The target is the uncharacterized protein aq_532 from Aquifex aeolicus.

Target sequence: SDYLLRAESLFSQLKDANAKEETPYLYGKVKGYYEAIKLYAVEYKEDRIKTLFTLMSKNTKKAVRGAYTEREPLTELITFEPRVYFEEYCDGIMDECFYEKHYEKEKFIELVDYFSLKRRVEFLRNHEGKYCAPFDFGMAEALFNAVSLELMQEKPDEKVLIALREKLEPILVMAEEKLRYAMKKELPCYRNRLSEHIGYWKP

Starting antibody Fv, with its heavy (HC) and light (LC) chains each numbered sequentially: VH: QVTLKESGPTLVKPTQTLTLTCTFSGFSLSTRGMGVAWIRQPPGKALEWLAHIYWDDDKYYYPALTNRLTITKDTSKNQVVLTMTNMDPVDTATYYCAHTEWNDYYPFDYWGQGTLVTVSS VL: EIVLTQSPDFQSVTPKEKVTITCRASQSISRYIHWYQQKPDQYPKLLIKYASQSFSGVPSRFSGSGSGTDFTLTINSLEAEDAATYYCQQYYSWPYTFGQGTKVEIK

Predicted starting complex, target first:
């Protein structure tokens, strides 16, 4: 597809800017969007790709600029906020009514364990994931945003959600393990950030 | 429903080794992120964290007590054991075990009822 | 190690009035603080995590705020069952430490 070729061109710009070394959080985020775009291209879901390409492009521009300025602000986190419904059913014998709480798209939320994913990504974001696991956290954020965007569709695709979840889990675990190590050892990425120049955690 | 319960001796003599067992239900230490902590409270005083252990056997000890504390787990029995050597009357306290979860902000969110351990000759 | 100093040590408060408990850290701990309630002869119970996030089942009258070195637990309208000792606890740096406690009783 045209978007896939354009995404490949954007990713080449990242490599030319040495973004993996200079802006690892933004590099990871752009790579996460790129992987999601490739997945959607294989599944022939071109309508989903346009939004992801816009996000990829925006973050690519920030990564290239950031490589020259050594700055990486946190970028977008997209969360799906499902509507809550209460289903009433009444026992005619007892003349009592009971209410059962449901979420819109509950089947799909459960399929990917969405609330757990959201909690884990927000934990990393609140606890210096950008500094202690920049590449993995950036990539996890982008893949999580892709999950959120799919859940926002009128008819979410189960196959796509499973595939996104499968890509997301190992990267999310790696980010979590790096942060846990950094917090235990009180590495500079977590602890000593008094200067404007922040050391990223490296193994 | 998460529950925890401390068991062990309530009276020990100075220099003896204290062994406390935390038996829990409602979660498993085979589950990623789960941990169990030990916290003590001397009578009328503040809470003091002692140690905790996570599902992957990663262990944390209060630095000044590292030479006296050992924490271990038995995942199949849903038990965590704390051993504290060379007990002294200043170690008299109520000992609590508590659940914690690594990637849920580390709080001690569910506690056992505690067991009072008195160290006296 | 990080010292947490609570103020006041003791408060006697008229029912339905606002209670404010402060916790000051000896160095910046960002938002890495939890609050616990301990009623007489009971085990502690978690109230607030991460400076301001209420734990499940905690009444809405309890709230937390702050960042850096100064943190506050607020009970908007004190109820009789809120008579307890309240502890702050930091998880920013090893070892984890608790404040000395603030005892609140009903006047």
């Amino acid at each position: 597809s045209d978007y896939l070729l354009r995404a490949e061109s954007l990713f080449s710009q990242l490599k030319d800017a040495n973004a993996k070394e200079e802006t690892p959080y933004l590099y990871g985020k752009v790579k996460g969007y790129y992987e999601a775009i490739k997945l959607y291209a294989v599944e022939y879901k071109e309508d989903r790709i346009k939004t992801l390409f816009t996000l990829m492009s925006k973050n690519t521009k920030k990564a290239v600029r950031g490589a020259y300025t050594e700055r990486e602000p946190l970028t977008e986190l997209i969360t799906f906020e499902p509507r809550v419904y209460f289903e009433e059913y009444c026992d005619g014998i007892m003349d009592e009514c009971f209410y059962e709480k449901h979420y819109e798209k509950e089947k799909f939320i459960e399929l990917v364990d969405y609330f757990s994913l959201k909690r884990r990504v927000e934990f990393l974001r609140n606890h210096e994931g950008k500094y202690c696991a920049p590449f993995d956290f950036g990539m996890a954020e982008a893949l999580f945003n892709a999950v959120s965007l799919e859940l926002m569709q009128e008819k979410p695709d189960e196959k796509v959600l499973i595939a996104l979840r499968e890509k997301l889990e190992p990267i999310l675990v790696m980010a979590e393990e790096k942060l846990r190590y950094a917090m235990k050892k009180e590495l500079p990425c977590y602890r000593n950030r008094l200067s404007e120049h922040i050391g990223y955690w490296k193994p | 429903q998460v529950t925890l319960k401390e068991s062990g001796p309530t009276l020990v003599k100075p220099t003896q080794t204290l062994t406390l067992t935390c038996t829990f239900s409602g979660f498993s230490l085979s589950t990623r992120g789960m941990g169990v902590a030990w916290i003590r409270q001397p009578p009328g005083k503040a809470l003091e964290w002692l140690a905790h252990i996570y599902w992957d056997d990663d262990k944390y000890y209060y630095p000044a007590l590292t030479n006296r504390l050992t924490i271990t787990k038995d995942t199949s029995k849903n038990q965590v054991v704390l051993t504290m050597t060379n007990m002294d009357p200043v170690d008299t306290a109520t000992y609590y075990c508590a659940h914690t979860e690594w990637n849920d902000y580390y709080p001690f969110d569910y506690w056992g009822q505690g067991t009072l351990v008195t160290v006296s000759s | 190690e990080i010292v947490l100093t609570q103020s006041p040590d003791f408060q006697s408060v008229t029912p339905k009035e606002k209670v404010t408990i402060t916790c000051r850290a000896s160095q910046s701990i960002s938002r890495y603080i939890h609050w616990y309630q301990q009623k007489p002869d009971q085990y502690p119970k978690l109230l607030i995590k991460y400076a301001s996030q209420s734990f499940s089942g905690v009444p809405s009258r309890f709230s937390g705020s702050g960042s850096g070195t100064d943190f506050t637990l607020t009970i908007n309208s004190l109820e009789a069952e809120d008579a307890a000792t309240y502890y702050c606890q930091q998880y920013y740096s090893w070892p984890y430490t608790f404040g000395q406690g603030t005892k609140v009783e009903i006047k």

All structures and binding changes described here come from computational prediction, not from laboratory measurement.

## Candidate 1

HC Gly35Ser/Tyr106Phe is combined with LC Gln53Lys. Of the original residues, only HC Tyr106 in CDR-H3 steadily touches the target, at Met183.

The candidate scores far below the starting design, which remains the current lead. No reliable binding pose emerges, so the contacts cannot explain the loss.

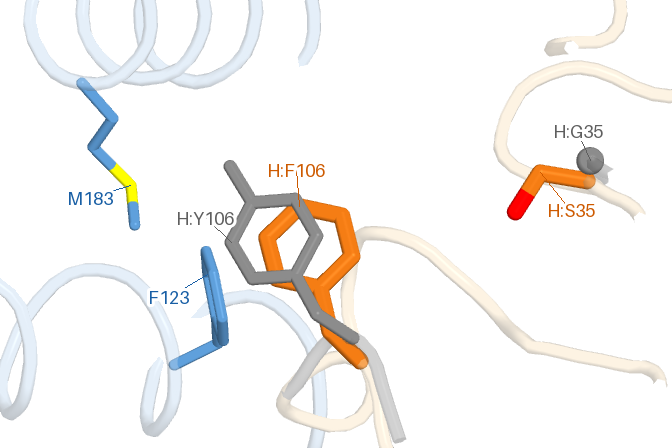
HC Tyr106Phe and Gly35Ser, with old side chains in gray, new ones in orange, and target Phe123 and Met183 in blue. Each close-up shows one of several predicted models, with close polar atoms joined by dashes; the description keeps to bonds found in a majority of the models.

## Candidate 2

In HC Tyr60Arg/Asn103Asp, the outgoing tyrosine rests against target Lys184. The asparagine hydrogen-bonds to target Arg119 and Glu176 and touches Phe123.

Predicted affinity falls sharply, and the antibody cannot be placed with confidence. Repulsion is plausible at either site, since arginine would face a lysine and aspartate a glutamate.

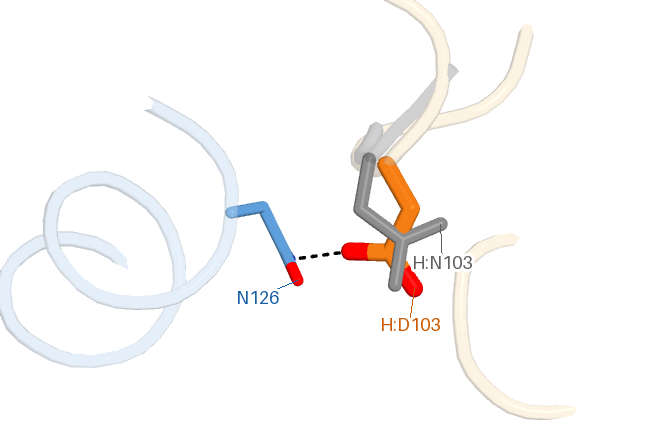
HC Asn103Asp with target Asn126, the lead overlaid on the candidate's pose.

## Candidate 3

HC Asp58Gln accompanies LC Tyr32His/Trp94Gln. The aspartate forms salt bridges with target Arg180 and Lys184, the tyrosine lies against His127 and Tyr190, and the tryptophan contacts Lys184 and Glu186.

This combination underperforms badly in silico and yields no dependable pose. Losing a charge and much aromatic surface together may be too costly.

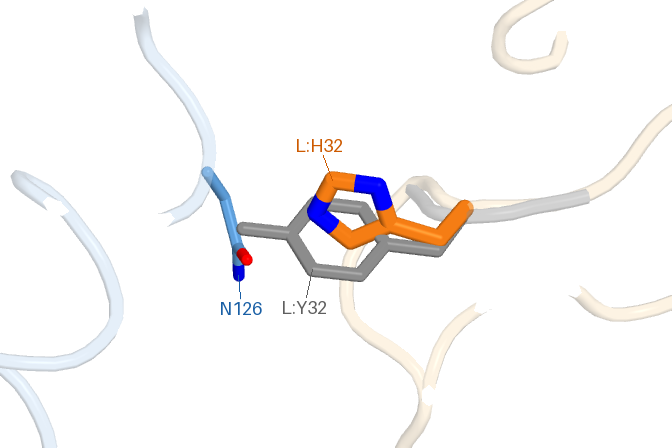
LC Tyr32His with target Asn126, the lead overlaid on the candidate's pose.

## Candidate 4

HC Gly33Ser/Tyr54Phe/Tyr106Phe joins LC Ser30Arg/Arg31Asn. HC Tyr54 grazes target Arg180 and HC Tyr106 touches Met183, while the others make no consistent contact.

The candidate is predicted to bind more tightly and becomes the current lead. LC Arg30 in CDR-L1 forms a salt bridge with target Glu128 and hydrogen-bonds to the backbone of Tyr190 and Arg191, despite the nearby positive charge of Arg193. Hydrogen bonds also appear from LC Tyr32 to target Glu128 and between the HC Lys59 backbone and target Lys184. HC Phe106 keeps its contact without the hydroxyl. The new arginine is the likeliest contributor, though it is not tested alone.

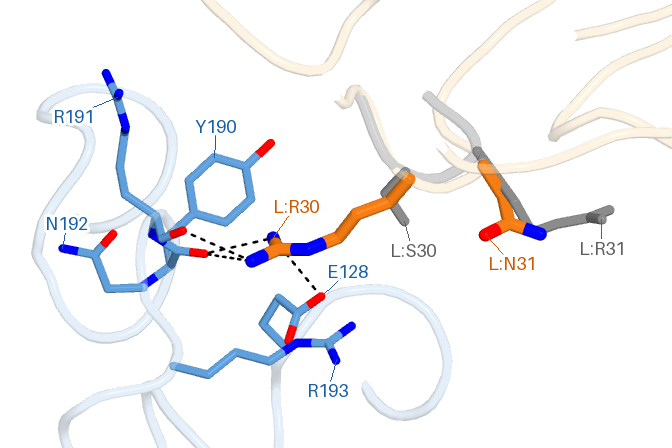
LC Ser30Arg/Arg31Asn with target Glu128, Tyr190, Arg191 and Arg193.

## Candidate 5

HC Tyr60Gln/Asp104Asn alters residues that touch target Lys184 and Arg119, respectively. Alongside it, LC Tyr32Arg replaces the tyrosine that contacts target His127, Glu128 and Tyr190.

Predicted affinity falls. Both HC replacements keep their contacts, and LC Arg32 forms a salt bridge with target Glu128. However, LC Tyr91 loses its packing against target His127, and LC Tyr92 its backbone hydrogen bond to Tyr190. An added ion pair may not repay the disturbance around it.

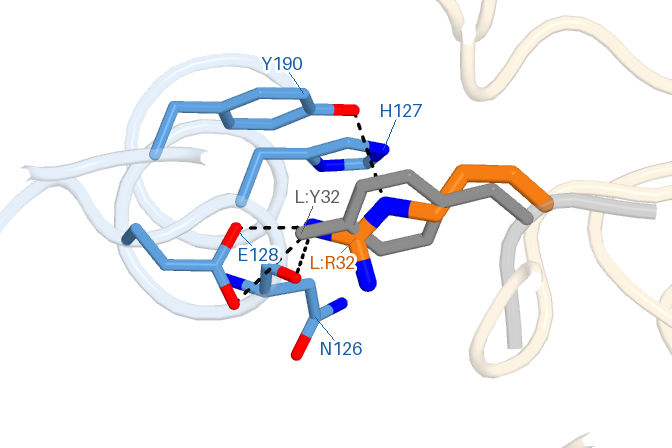
LC Tyr32Arg with target Asn126, His127, Glu128 and Tyr190.

## Candidate 6

HC Trp102Glu/Asn103Val/Phe106Met reworks CDR-H3. The tryptophan covers target Phe123, Glu176 and Arg180, the asparagine hydrogen-bonds to Glu176, and the phenylalanine meets Met183.

The candidate scores far below the current lead, with no trustworthy pose. Likely costs include the lost rings, the lost hydrogen bond and a negative charge placed near target Glu176.

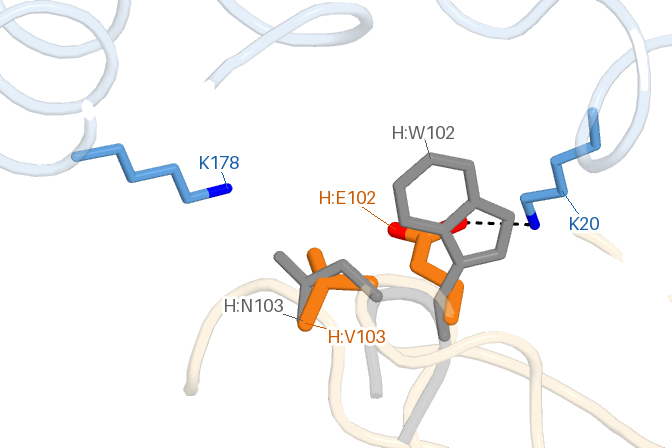
HC Trp102Glu/Asn103Val with target Lys20 and Lys178, the lead overlaid on the candidate's pose.

## Candidate 7

HC Phe54Tyr/Trp102Phe/Phe106Trp comes with LC Asn31Ser. The two CDR-H3 rings that cover target Phe123, Glu176, Arg180 and Met183 thus trade places. HC Phe54 only brushes target Arg180, and LC Asn31 has no steady partner.

Predicted affinity rises, making this the current lead. HC Phe102 retains target Glu176 and Arg180, while HC Trp106 spans Phe123 and Met183. HC Asp104 gains a salt bridge with target Arg119, and LC Trp94 adds contacts with Lys184. The redistributed aromatic bulk may fit the helices better, although no substitution is isolated.

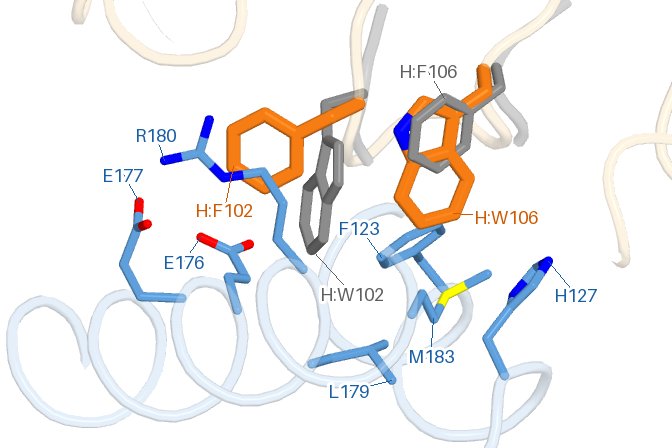
HC Trp102Phe/Phe106Trp with target Phe123, Glu176, Arg180 and Met183.

## Candidate 8

HC Phe102Leu/Trp106Phe shrinks both side chains, the first lying on target Glu176 and Arg180, the second on Phe123 and Met183.

The candidate is predicted to bind much more weakly, and its placement is uncertain. HC position 102 may need a flat ring, or the pair together may leave too much space unfilled.

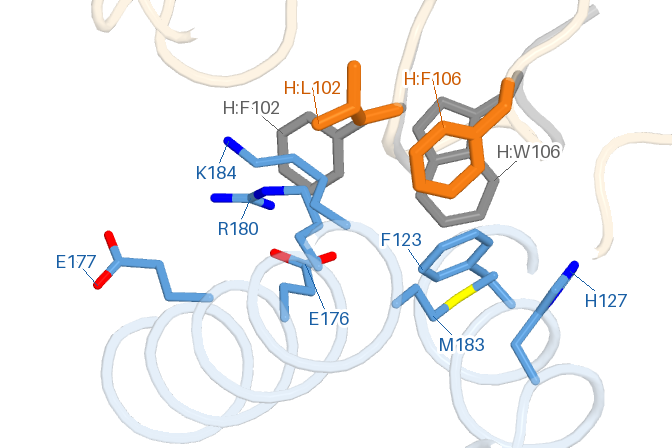
HC Phe102Leu/Trp106Phe with target Phe123, Glu176, Arg180 and Met183.

## Candidate 9

HC Tyr105Asn is paired with LC Tyr32Phe/Tyr50Ser/Tyr91Leu/Trp94Tyr. The tyrosines surround target His127 and hydrogen-bond along Asn126 to Glu128, while the tryptophan engages Met183, Lys184 and Glu186.

Predicted affinity drops steeply, leaving no credible pose. Dismantling the tyrosine cluster, which supplies both packing and polar contacts, is a plausible cause.

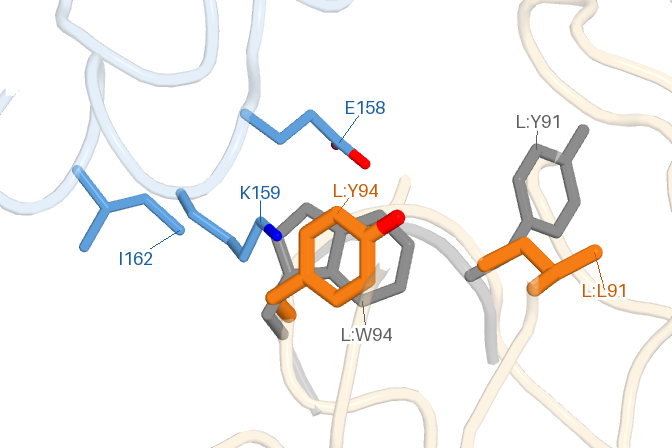
LC Tyr91Leu/Trp94Tyr with target Glu158, Lys159 and Ile162, the lead overlaid on the candidate's pose.

## Candidate 10

HC Trp106Phe now comes with LC Gln53Arg. The tryptophan sits against target Phe123 and Met183, and the CDR-L2 glutamine scarcely reaches Asn126.

Predicted affinity is essentially unchanged, and the current lead stays. HC Phe106 keeps the same partners, while LC Arg53 forms a salt bridge with target Glu122 without evident net benefit. Unless these effects offset each other, either ring suits HC position 106, which points to HC Phe102Leu as the main liability in candidate 8.

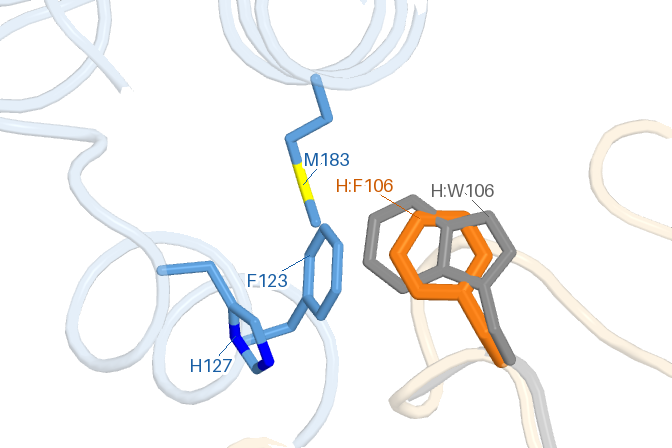
HC Trp106Phe with target Phe123, His127 and Met183.

## Candidate 11

HC Arg32Met/Asp56Glu is combined with LC Tyr32Thr/Tyr50Ser. The arginine pairs with target Glu176 and Glu177, the aspartate pairs with Arg180, and both tyrosines flank His127.

The candidate heavily underperforms in silico, and no convincing complex is found. The loss may reflect removing a complementary charge from one patch and aromatic packing from another.

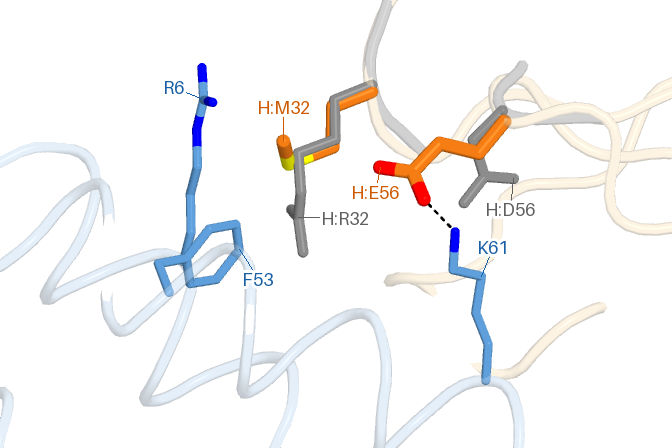
HC Arg32Met/Asp56Glu with target Arg6, Phe53 and Lys61, the lead overlaid on the candidate's pose.

## Candidate 12

HC His52Leu/Thr66Lys/Trp106Phe accompanies LC Trp94Tyr/Tyr96Trp. Only the outgoing tryptophans make steady contacts, HC Trp106 with target Phe123 and Met183, and LC Trp94 with Met183, Lys184 and Glu186.

The candidate scores slightly above the current lead and replaces it. HC Phe106 preserves the packing, but LC Tyr94 touches only target Lys184, and HC Glu101 loses its salt bridge to Arg119. The other new residues have no steady target partner, so the contacts do not explain this small gain.

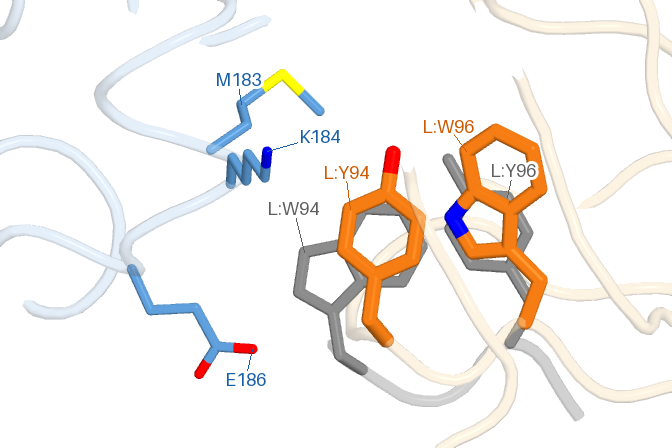
LC Trp94Tyr/Tyr96Trp with target Met183, Lys184 and Glu186.

## Candidate 13

HC Trp55Glu joins LC Tyr32Phe. The CDR-H2 tryptophan lies against target Arg180, and the tyrosine hydrogen-bonds to Glu128 while touching His127 and Tyr190.

Binding is predicted to be far weaker. HC Glu55 finds no lasting partner, and HC Asp58 loses its salt bridge with target Arg180. LC Phe32 still packs but cannot supply the hydrogen bond. The target arginine seems better served by a ring than by another acid, although the missing hydroxyl may also matter.

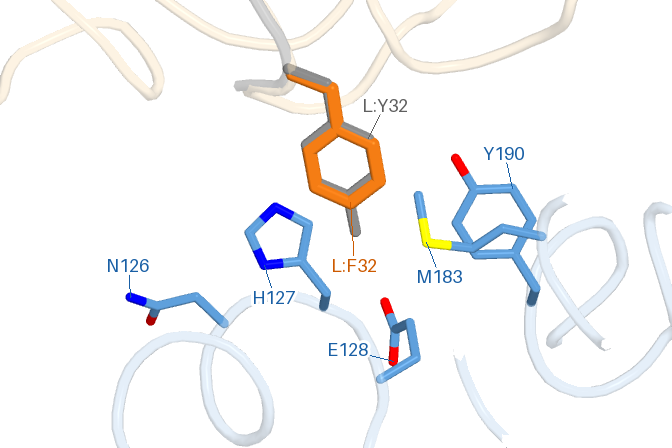
LC Tyr32Phe with target His127, Glu128 and Tyr190.

## Candidate 14

HC Leu52His/Lys66Thr restores two starting residues at positions without steady target contact. LC Tyr94Arg replaces a ring resting on target Lys184.

The candidate scores below the current lead. LC Arg94 keeps that packing and adds hydrogen bonds with target Lys184 and Glu186, but HC Lys59 loses its bond to Lys184, and LC Arg30 its bond to Arg191. A positive charge may sit poorly beside the lysine, though the reversions could also contribute.

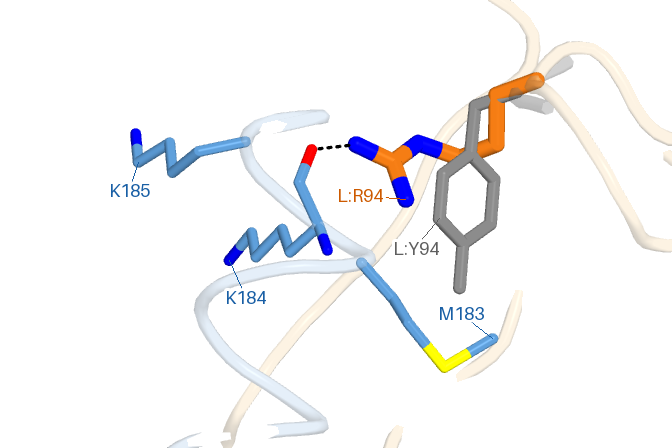
LC Tyr94Arg with target Met183, Lys184 and Lys185.

## What the target favors

Candidate 12 is the best design overall and is predicted to bind far more tightly than the start. It carries HC Gly33Ser/His52Leu/Thr66Lys/Trp102Phe/Tyr106Phe and LC Ser30Arg/Arg31Ser/Trp94Tyr/Tyr96Trp.

Final sequence: VH: QVTLKESGPTLVKPTQTLTLTCTFSGFSLSTRSMGVAWIRQPPGKALEWLALIYWDDDKYYYPALKNRLTITKDTSKNQVVLTMTNMDPVDTATYYCAHTEFNDYFPFDYWGQGTLVTVSS VL: EIVLTQSPDFQSVTPKEKVTITCRASQSIRSYIHWYQQKPDQYPKLLIKYASQSFSGVPSRFSGSGSGTDFTLTINSLEAEDAATYYCQQYYSYPWTFGQGTKVEIK

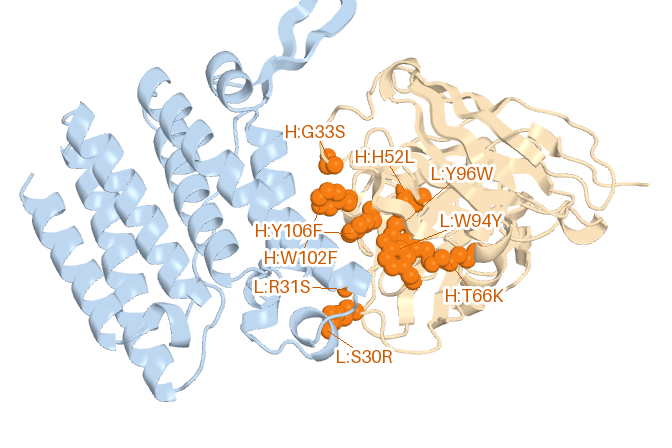
The final complex, with the target in pale blue, the binder in pale orange and side chains that differ from the start as orange spheres.

Because substitutions come in groups, preferences at single positions remain inferences. In CDR-H3, the predictions favor phenylalanine or tryptophan at HC 102, against target Glu176 and Arg180, and at HC 106, against Phe123 and Met183. Nearby, they favor keeping complementary partners: HC Arg32 and Asn103 for target Glu176, HC Trp55 and Asp56 for Arg180, and HC Asp58 for both Arg180 and Lys184.

Around target His127, the predictions favor tyrosines at HC 105 and LC 32, 50 and 91, with LC Arg30 reaching target Glu128. Aromatic residues at HC 60 and LC 94 appear to suit target Lys184. The changes to avoid are replacing these rings with small, aliphatic or charged side chains, adding like charges beside target Glu176 or Lys184, and giving up established packing for an extra salt bridge.